User: Which surface of the target does this minibinder cover? The target is 50S ribosomal protein L7/L12 from Eubacteriales.

Target sequence: MEYTMFLIVTILGILLYVENQNLKKRIKNQEERINRLCQLTGNDNLSSKWVSSEVKKSLVDLKKDGKTVEAVKLLRDKTKMSLLEAKQYIDELD

Starting binder, 84 residues: SNMIPMMEFAAMQQAKQLIAAYDILLEAVKENPGITPEQEEAGKEEIARPARILLKWVKDNLGNTKKGQKIIDLLEFLIELLEN

Predicted complex (target, then binder):
């Protein structure tokens, strides 16, 4: 019975994944347009995913304290990252 | 027969989709001030229930692989976020 339940959840997850990928494509195209404008104008700090040195230091400190949820929340407050993107950023942060 | 890479891929995609579902819930709550705390908690539970099932399954079946541990880390992060 547990395999049947897992299969149903997996099928629903695949359908949501496809729709999510279509939405991500649209968002990524707009973000690339904004990032290009930021590069051309020298205003990189206007990028939706730019992280200031001060914020980065705070994220490093929170990660060192084992406060990953707080670090992800701070990063999400300061950027337009998804929860998954923010978690991945924190995981790679040193 | 080695089904482990297929199982890892499916479980990772499911974990990512549960995290994305919570992102959608957070945005819905932000955009709709009429959502009650009770409705918000119900939405969180609809994500948390399958997350807990998947977490147990991954621990039982994929706990000895590097990818399995990454999936566990994602699911534990999601569950902690939903509970706080």
């Amino acid at each position: 019975m547990e395999y049947t339940m897992f299969l149903i959840v997996t099928i629903l997850g695949i359908l949501l994944y496809v729709e999510n990928q279509n939405l991500k494509k649209r968002i990524k195209n707009q973000e690339e347009r904004i990032n290009r404008l930021c590069q051309l104008t020298g205003n990189d700090n206007l990028s939706s995913k730019w992280v200031s040195s001060e914020v980065k230091k705070s994220l490093v400190d929170l990660k060192k304290d084992g406060k990953t949820v707080e670090a992800v929340k701070l990063l999400r407050d300061k950027t337009k990252m998804s929860l998954l993107e923010a978690k991945q950023y924190i995981d790679e942060l040193d | 027969s080695n089904m482990i890479p297929m199982m890892e891929f499916a479980a990772m995609q499911q974990a990512k989709q549960l995290i994305a579902a919570y992102d959608i819930l957070l945005e819905a709550v932000k955009e709709n001030p009429g959502i009650t705390p009770e409705q918000e908690e119900a939405g969180k539970e609809e994500i948390a229930r399958p997350a807990r099932i998947l977490l147990k399954w991954v621990k039982d079946n994929l706990g000895n692989t590097k990818k399995g541990q990454k999936i566990i880390d994602l699911l534990e992060f999601l569950i902690e976020l939903l509970e706080n």

Model: It covers a mostly helical surface in two parts: the target's N-terminal stretch around F6, G13 and Y17, and a patch where nonpolar V69, V72, L83 and L84 lie among positively charged K73, R76 and K87. All structures and binding effects here are computed predictions, not measurements.

User: In binder helix 1, I19 rests against the target's L83 and L84. Would I19F be expected to disrupt binding?

Model: No, it greatly enhances predicted binding. F19 keeps both leucines and also reaches the target's K87. The binder settles differently, bringing its F77 against target T68 and L83. The larger ring probably fills this nonpolar patch more fully. This variant becomes the parent, the design that further replacements build on and are compared with.

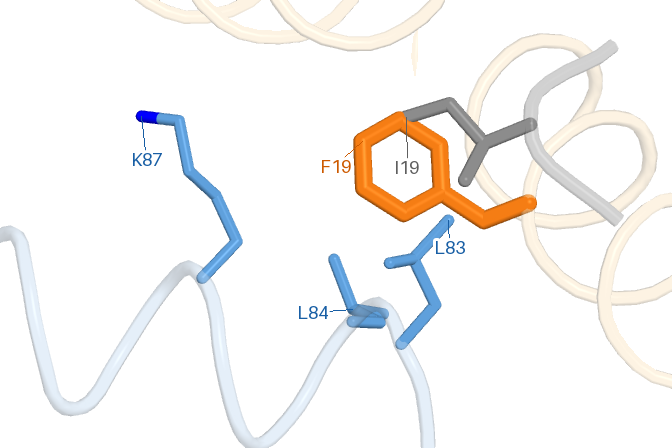
I19F beside target L83, L84 and K87, with the old side chain gray, the new one orange and target residues blue. These views use one predicted model apiece and draw its polar contacts as dashes; the discussion ignores those that don't recur across predictions.

User: E46, in binder helix 2, has no lasting contact with the target. Statement: E46I would impair recognition. True?

Model: Not true; predicted recognition stays about steady. I46 only grazes target I14, and binder I53 picks up target L7. These additions seem too marginal to matter, so the parent keeps E46.

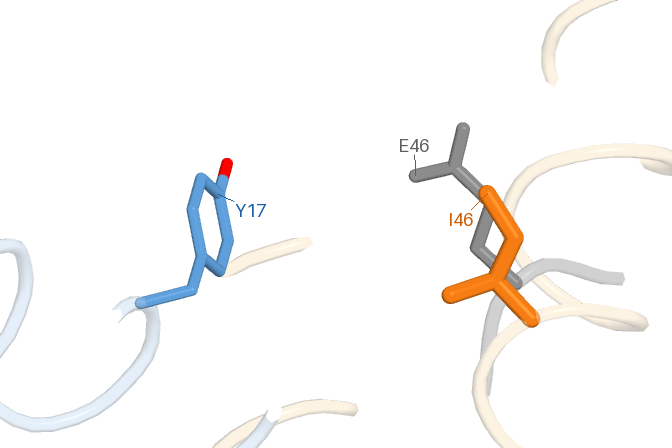
The E46I replacement, shown with target Y17.

User: Q17, in binder helix 1, lies against target L15 in this parent. Does Q17R improve complementarity at the interface?

Model: No, modelled binding is essentially unchanged. R17 lies against the same leucine, and its positive charge finds no partner, which may be why it adds nothing. Q17 stays.

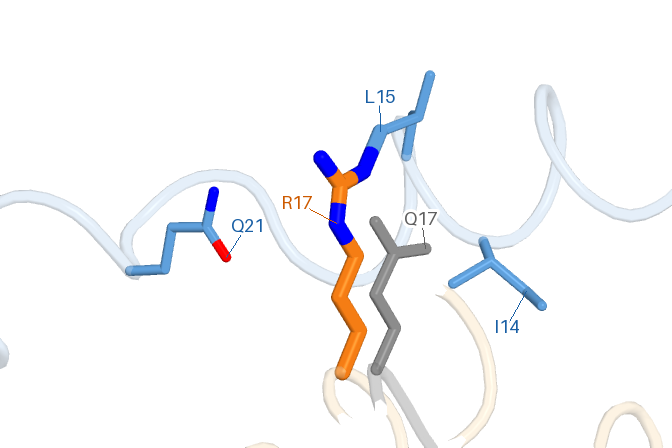
Q17R with target I14, L15 and Q21.

User: F77, in binder helix 3, sits among target T68, V69, V72, L83 and K87. Is F77V likely to make the binder stickier?

Model: No, it is predicted to be far less sticky. The variant cannot be placed reliably on the target, so its contacts are unknown. Valine is presumably too short to span the space that the ring fills. The parent keeps F77.

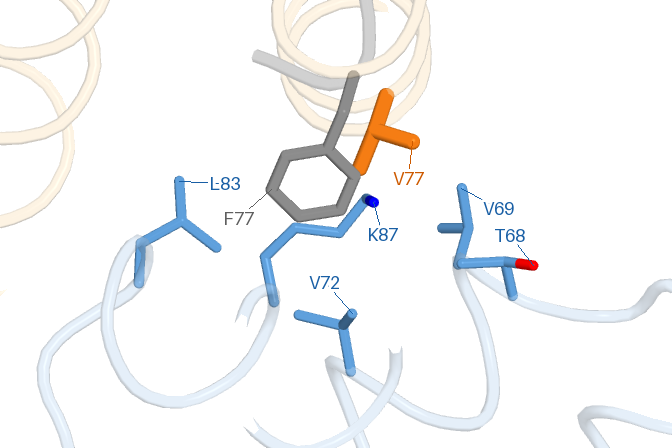
F77V with target T68, V69, V72, L83 and K87.

User: L81, also in binder helix 3, touches target K73 and L83. True or false: L81K makes it a weaker binder in the predictions.

Model: True, it is predicted to become much weaker, and no trustworthy bound arrangement emerges. A plausible cause is that lysine trades a nonpolar contact for a positive charge next to the target's own K73. L81 is retained.

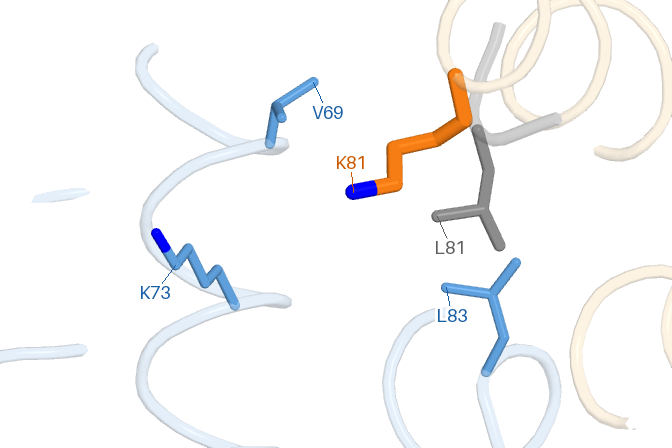
L81K with target V69, K73 and L83.

User: Y22, in binder helix 1, leans on target L83. Would Y22L disrupt binding?

Model: Yes, predicted binding is badly disrupted. L22 still touches L83, but the binder moves. Its L74 gains target L84, while its F19 loses target K87 and its F77 loses target L83. The tyrosine ring may hold the binder in an orientation that suits those other rings. Y22 stays.

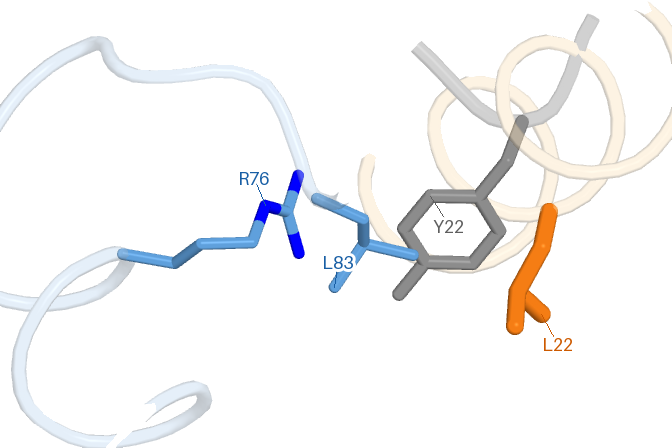
Y22L with target R76 and L83.

User: Back to binder F77 and its contacts with target T68, V69, V72, L83 and K87. Statement: F77L would impair recognition. True?

Model: True, modelled recognition is severely impaired. L77 keeps V69, V72 and K87 but misses T68 and L83. As the binder shifts, its F19 leaves target K87 and its D23 stops pressing against target L83. Being hydrophobic is apparently not enough here without the ring's reach and flat shape. The replacement is dropped.

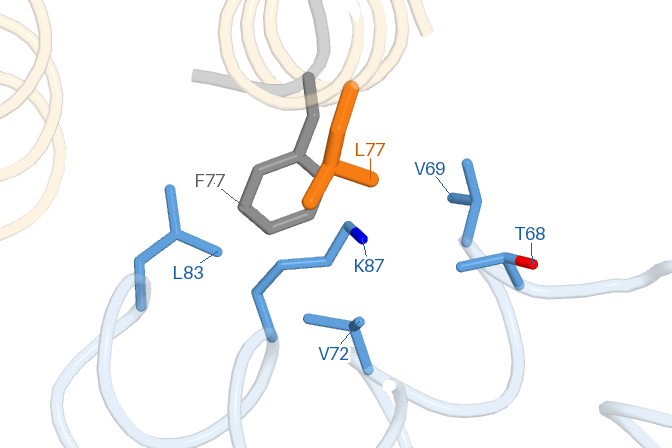
F77L among target T68, V69, V72, L83 and K87.

User: Binder L81 lies against target K73 and L83. Does L81F improve complementarity?

Model: Yes, predicted binding improves. F81 keeps both partners and adds target V69. In the adjusted pose, binder N84 makes a backbone hydrogen bond to target K73, although binder D23 no longer presses against target L83. The ring likely covers more nonpolar surface while remaining uncharged. This variant, carrying I19F and L81F, is the new parent.

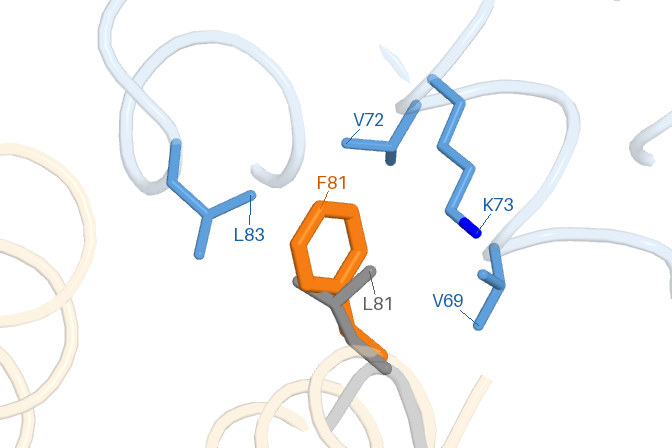
L81F with target V69, V72, K73 and L83.

User: In this parent, binder F77 still meets target T68, V69, V72, L83 and K87. Is F77W likely to make the binder stickier?

Model: No, it is expected to be less sticky. W77 hydrogen bonds to T68 and keeps the other partners, but the binder is displaced. Its D73 loses a salt bridge with target K87, while also moving away from the like-charged target D91. Tryptophan may be too bulky to fit without disturbing its surroundings. F77 stays.

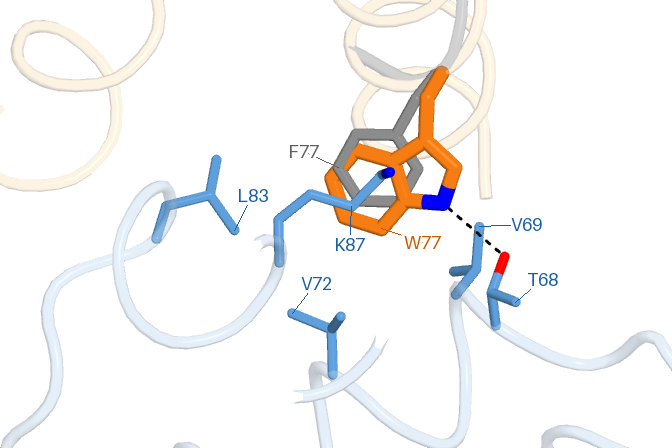
F77W with target T68, V69, V72, L83 and K87, the old binder overlaid on the new pose.

User: Binder Q17 has no persistent partner on the target in this parent. True or false: Q17G weakens predicted binding.

Model: False; predicted binding barely shifts, although the pose changes. G17 only brushes target Y17. Removing a side chain that was holding nothing probably costs little. The parent keeps Q17.

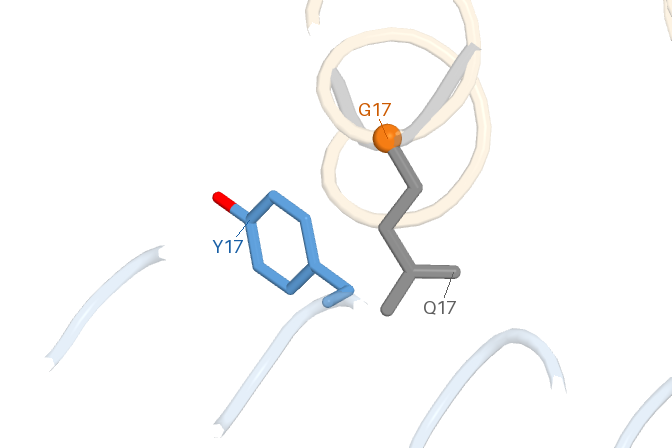
Q17G with target Y17, the old binder overlaid on the new pose.

User: Binder Y22 still rests on target L83. Would Y22R disrupt binding?

Model: Yes, the variant is predicted to be weaker. R22 maintains the contact with L83, but the pose changes: binder L74 meets target L84, and binder D23 loses target S82. As with leucine, merely touching L83 seems not to replace what the ring provides. The parent keeps Y22.

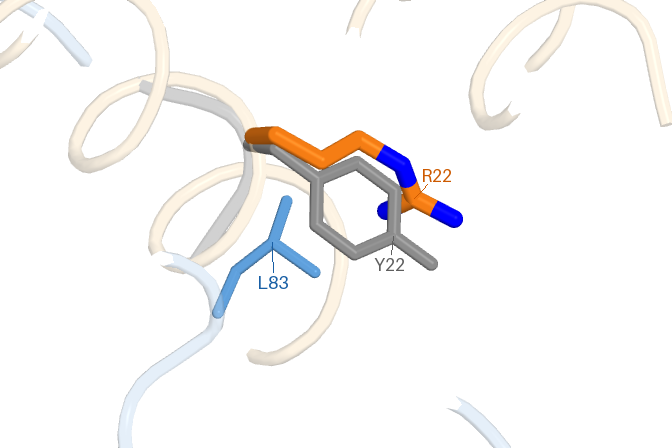
Y22R with target L83, the old binder overlaid on the new pose.

User: Binder F81 contacts target V69, K73 and L83. Statement: F81Y would impair recognition. True?

Model: True, computed recognition is impaired. The binder repositions, and Y81 keeps those partners and even adds target V72, so the contacts do not explain the loss. One possibility is that a polar hydroxyl is costly to bury in this nonpolar spot. F81 is kept.

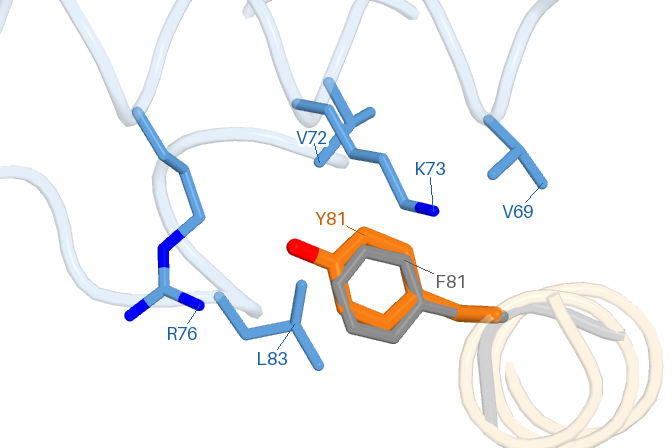
F81Y with target V69, V72, K73, R76 and L83, the old binder overlaid on the new pose.

User: L26, in binder helix 1, just grazes target R76. Does L26D improve complementarity?

Model: Yes, predicted binding improves. D26 forms a salt bridge with R76, which also pairs with binder D23, about one helical turn away. The binder shifts and its F19 loses target K87, but giving the arginine an opposite charge in place of a nonpolar neighbor seems to outweigh that. L26D joins I19F and L81F in the new parent.

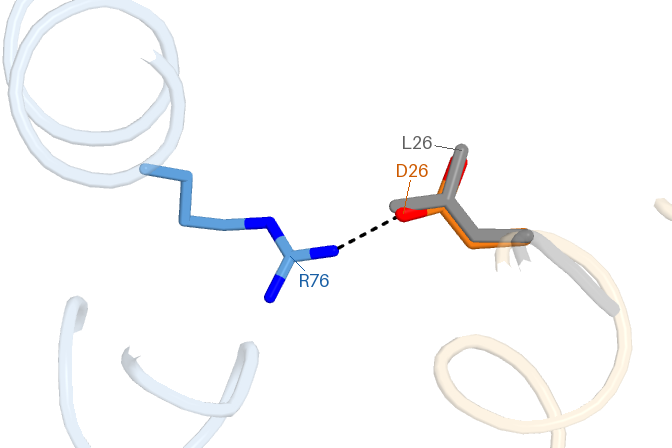
L26D with target R76, the old binder overlaid on the new pose.

User: Binder Q17 now lies against target G13, L16 and Y17. Is Q17V likely to make the binder stickier?

Model: No, predicted stickiness is about the same. The pose adjusts, and V17 touches only L16. This position changes partners from one parent to the next, which suggests that its contacts contribute little. Q17 stays.

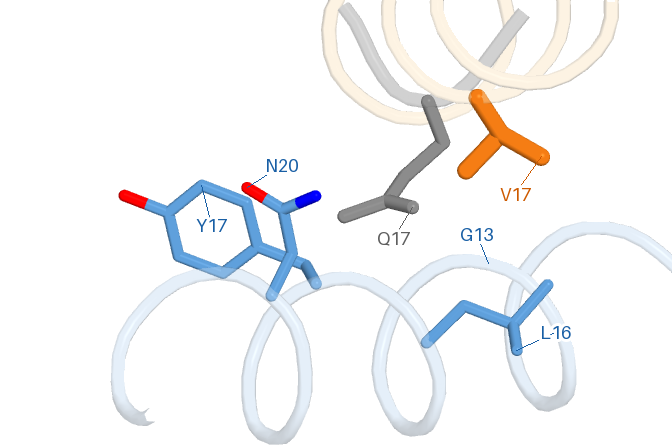
Q17V with target G13, L16, Y17 and N20.

User: Binder F77 remains among target T68, V69, V72, L83 and K87. True or false: F77P weakens predicted binding.

Model: True, the variant is predicted to be far weaker, with no dependable placement on the target. Proline removes the aromatic ring and lacks the backbone hydrogen that a helix uses for bonding, so it may both empty the site and distort helix 3. F77 is retained.

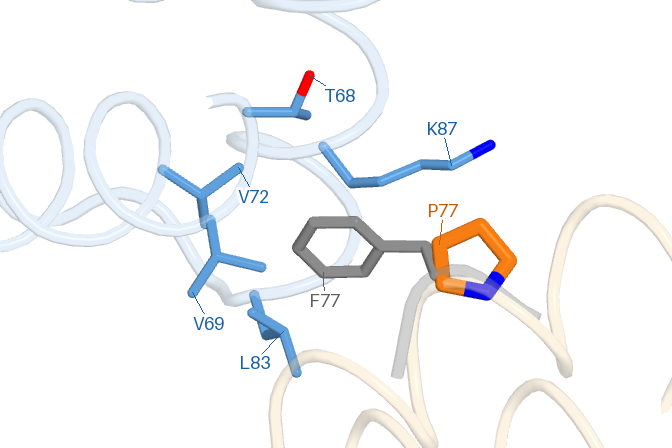
F77P with target T68, V69, V72, L83 and K87.

User: K56, in binder helix 2, makes only glancing contact with target E2. Would K56A disrupt binding?

Model: No, modelled binding looks undisturbed. A56 has no lasting contact with the target. Despite their opposite charges, the lysine and glutamate were probably too loosely associated to matter. The parent keeps K56.

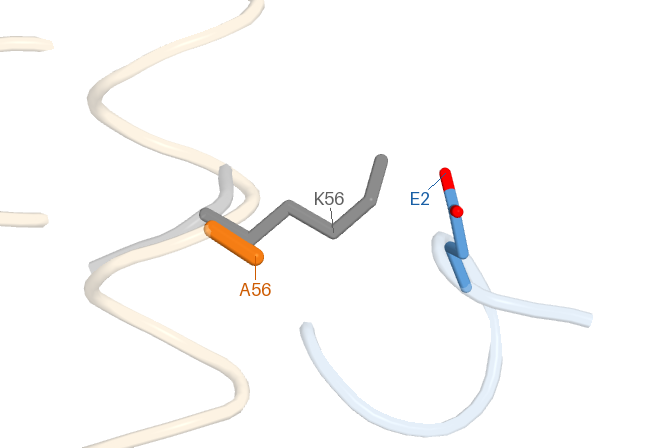
K56A with target E2.

User: Which design ranks best overall, and what does this target want from a binder?

Model: The variant carrying I19F, L26D and L81F ranks best. It is predicted to bind far better than the starting design, and its interface is modelled with confidence.

Final binder: SNMIPMMEFAAMQQAKQLFAAYDILDEAVKENPGITPEQEEAGKEEIARPARILLKWVKDNLGNTKKGQKIIDLLEFLIEFLEN

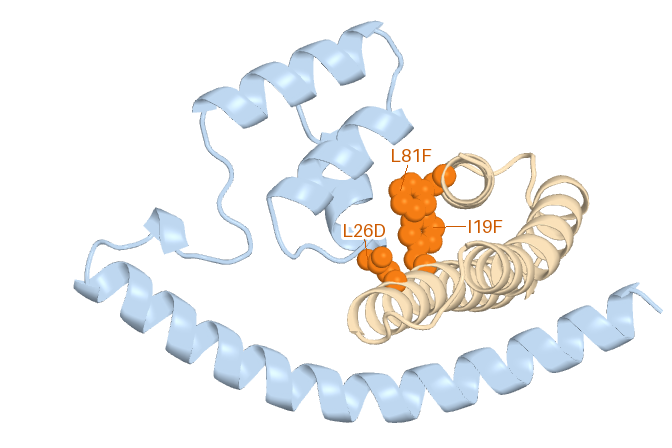
The whole final complex, with the target pale blue, the binder pale orange and the side chains from I19F, L26D and L81F as orange spheres.

The predictions favor aromatic rings from binder helices 1 and 3 gathered around target L83: phenylalanine at 19, 77 and 81, and tyrosine at 22. Around those rings they favor acidic side chains facing the target's positive charges. Binder D23 and D26 pair with target R76, and binder D73 with target K87, though only the aspartate at 26 is tested directly.

The predictions argue against valine, leucine, proline or the larger tryptophan at binder position 77, leucine or arginine at 22, and a positive charge or ring hydroxyl at 81. Binder positions 17, 46 and 56, near the target's N-terminal stretch, tolerate the replacements tried but offer no predicted gain.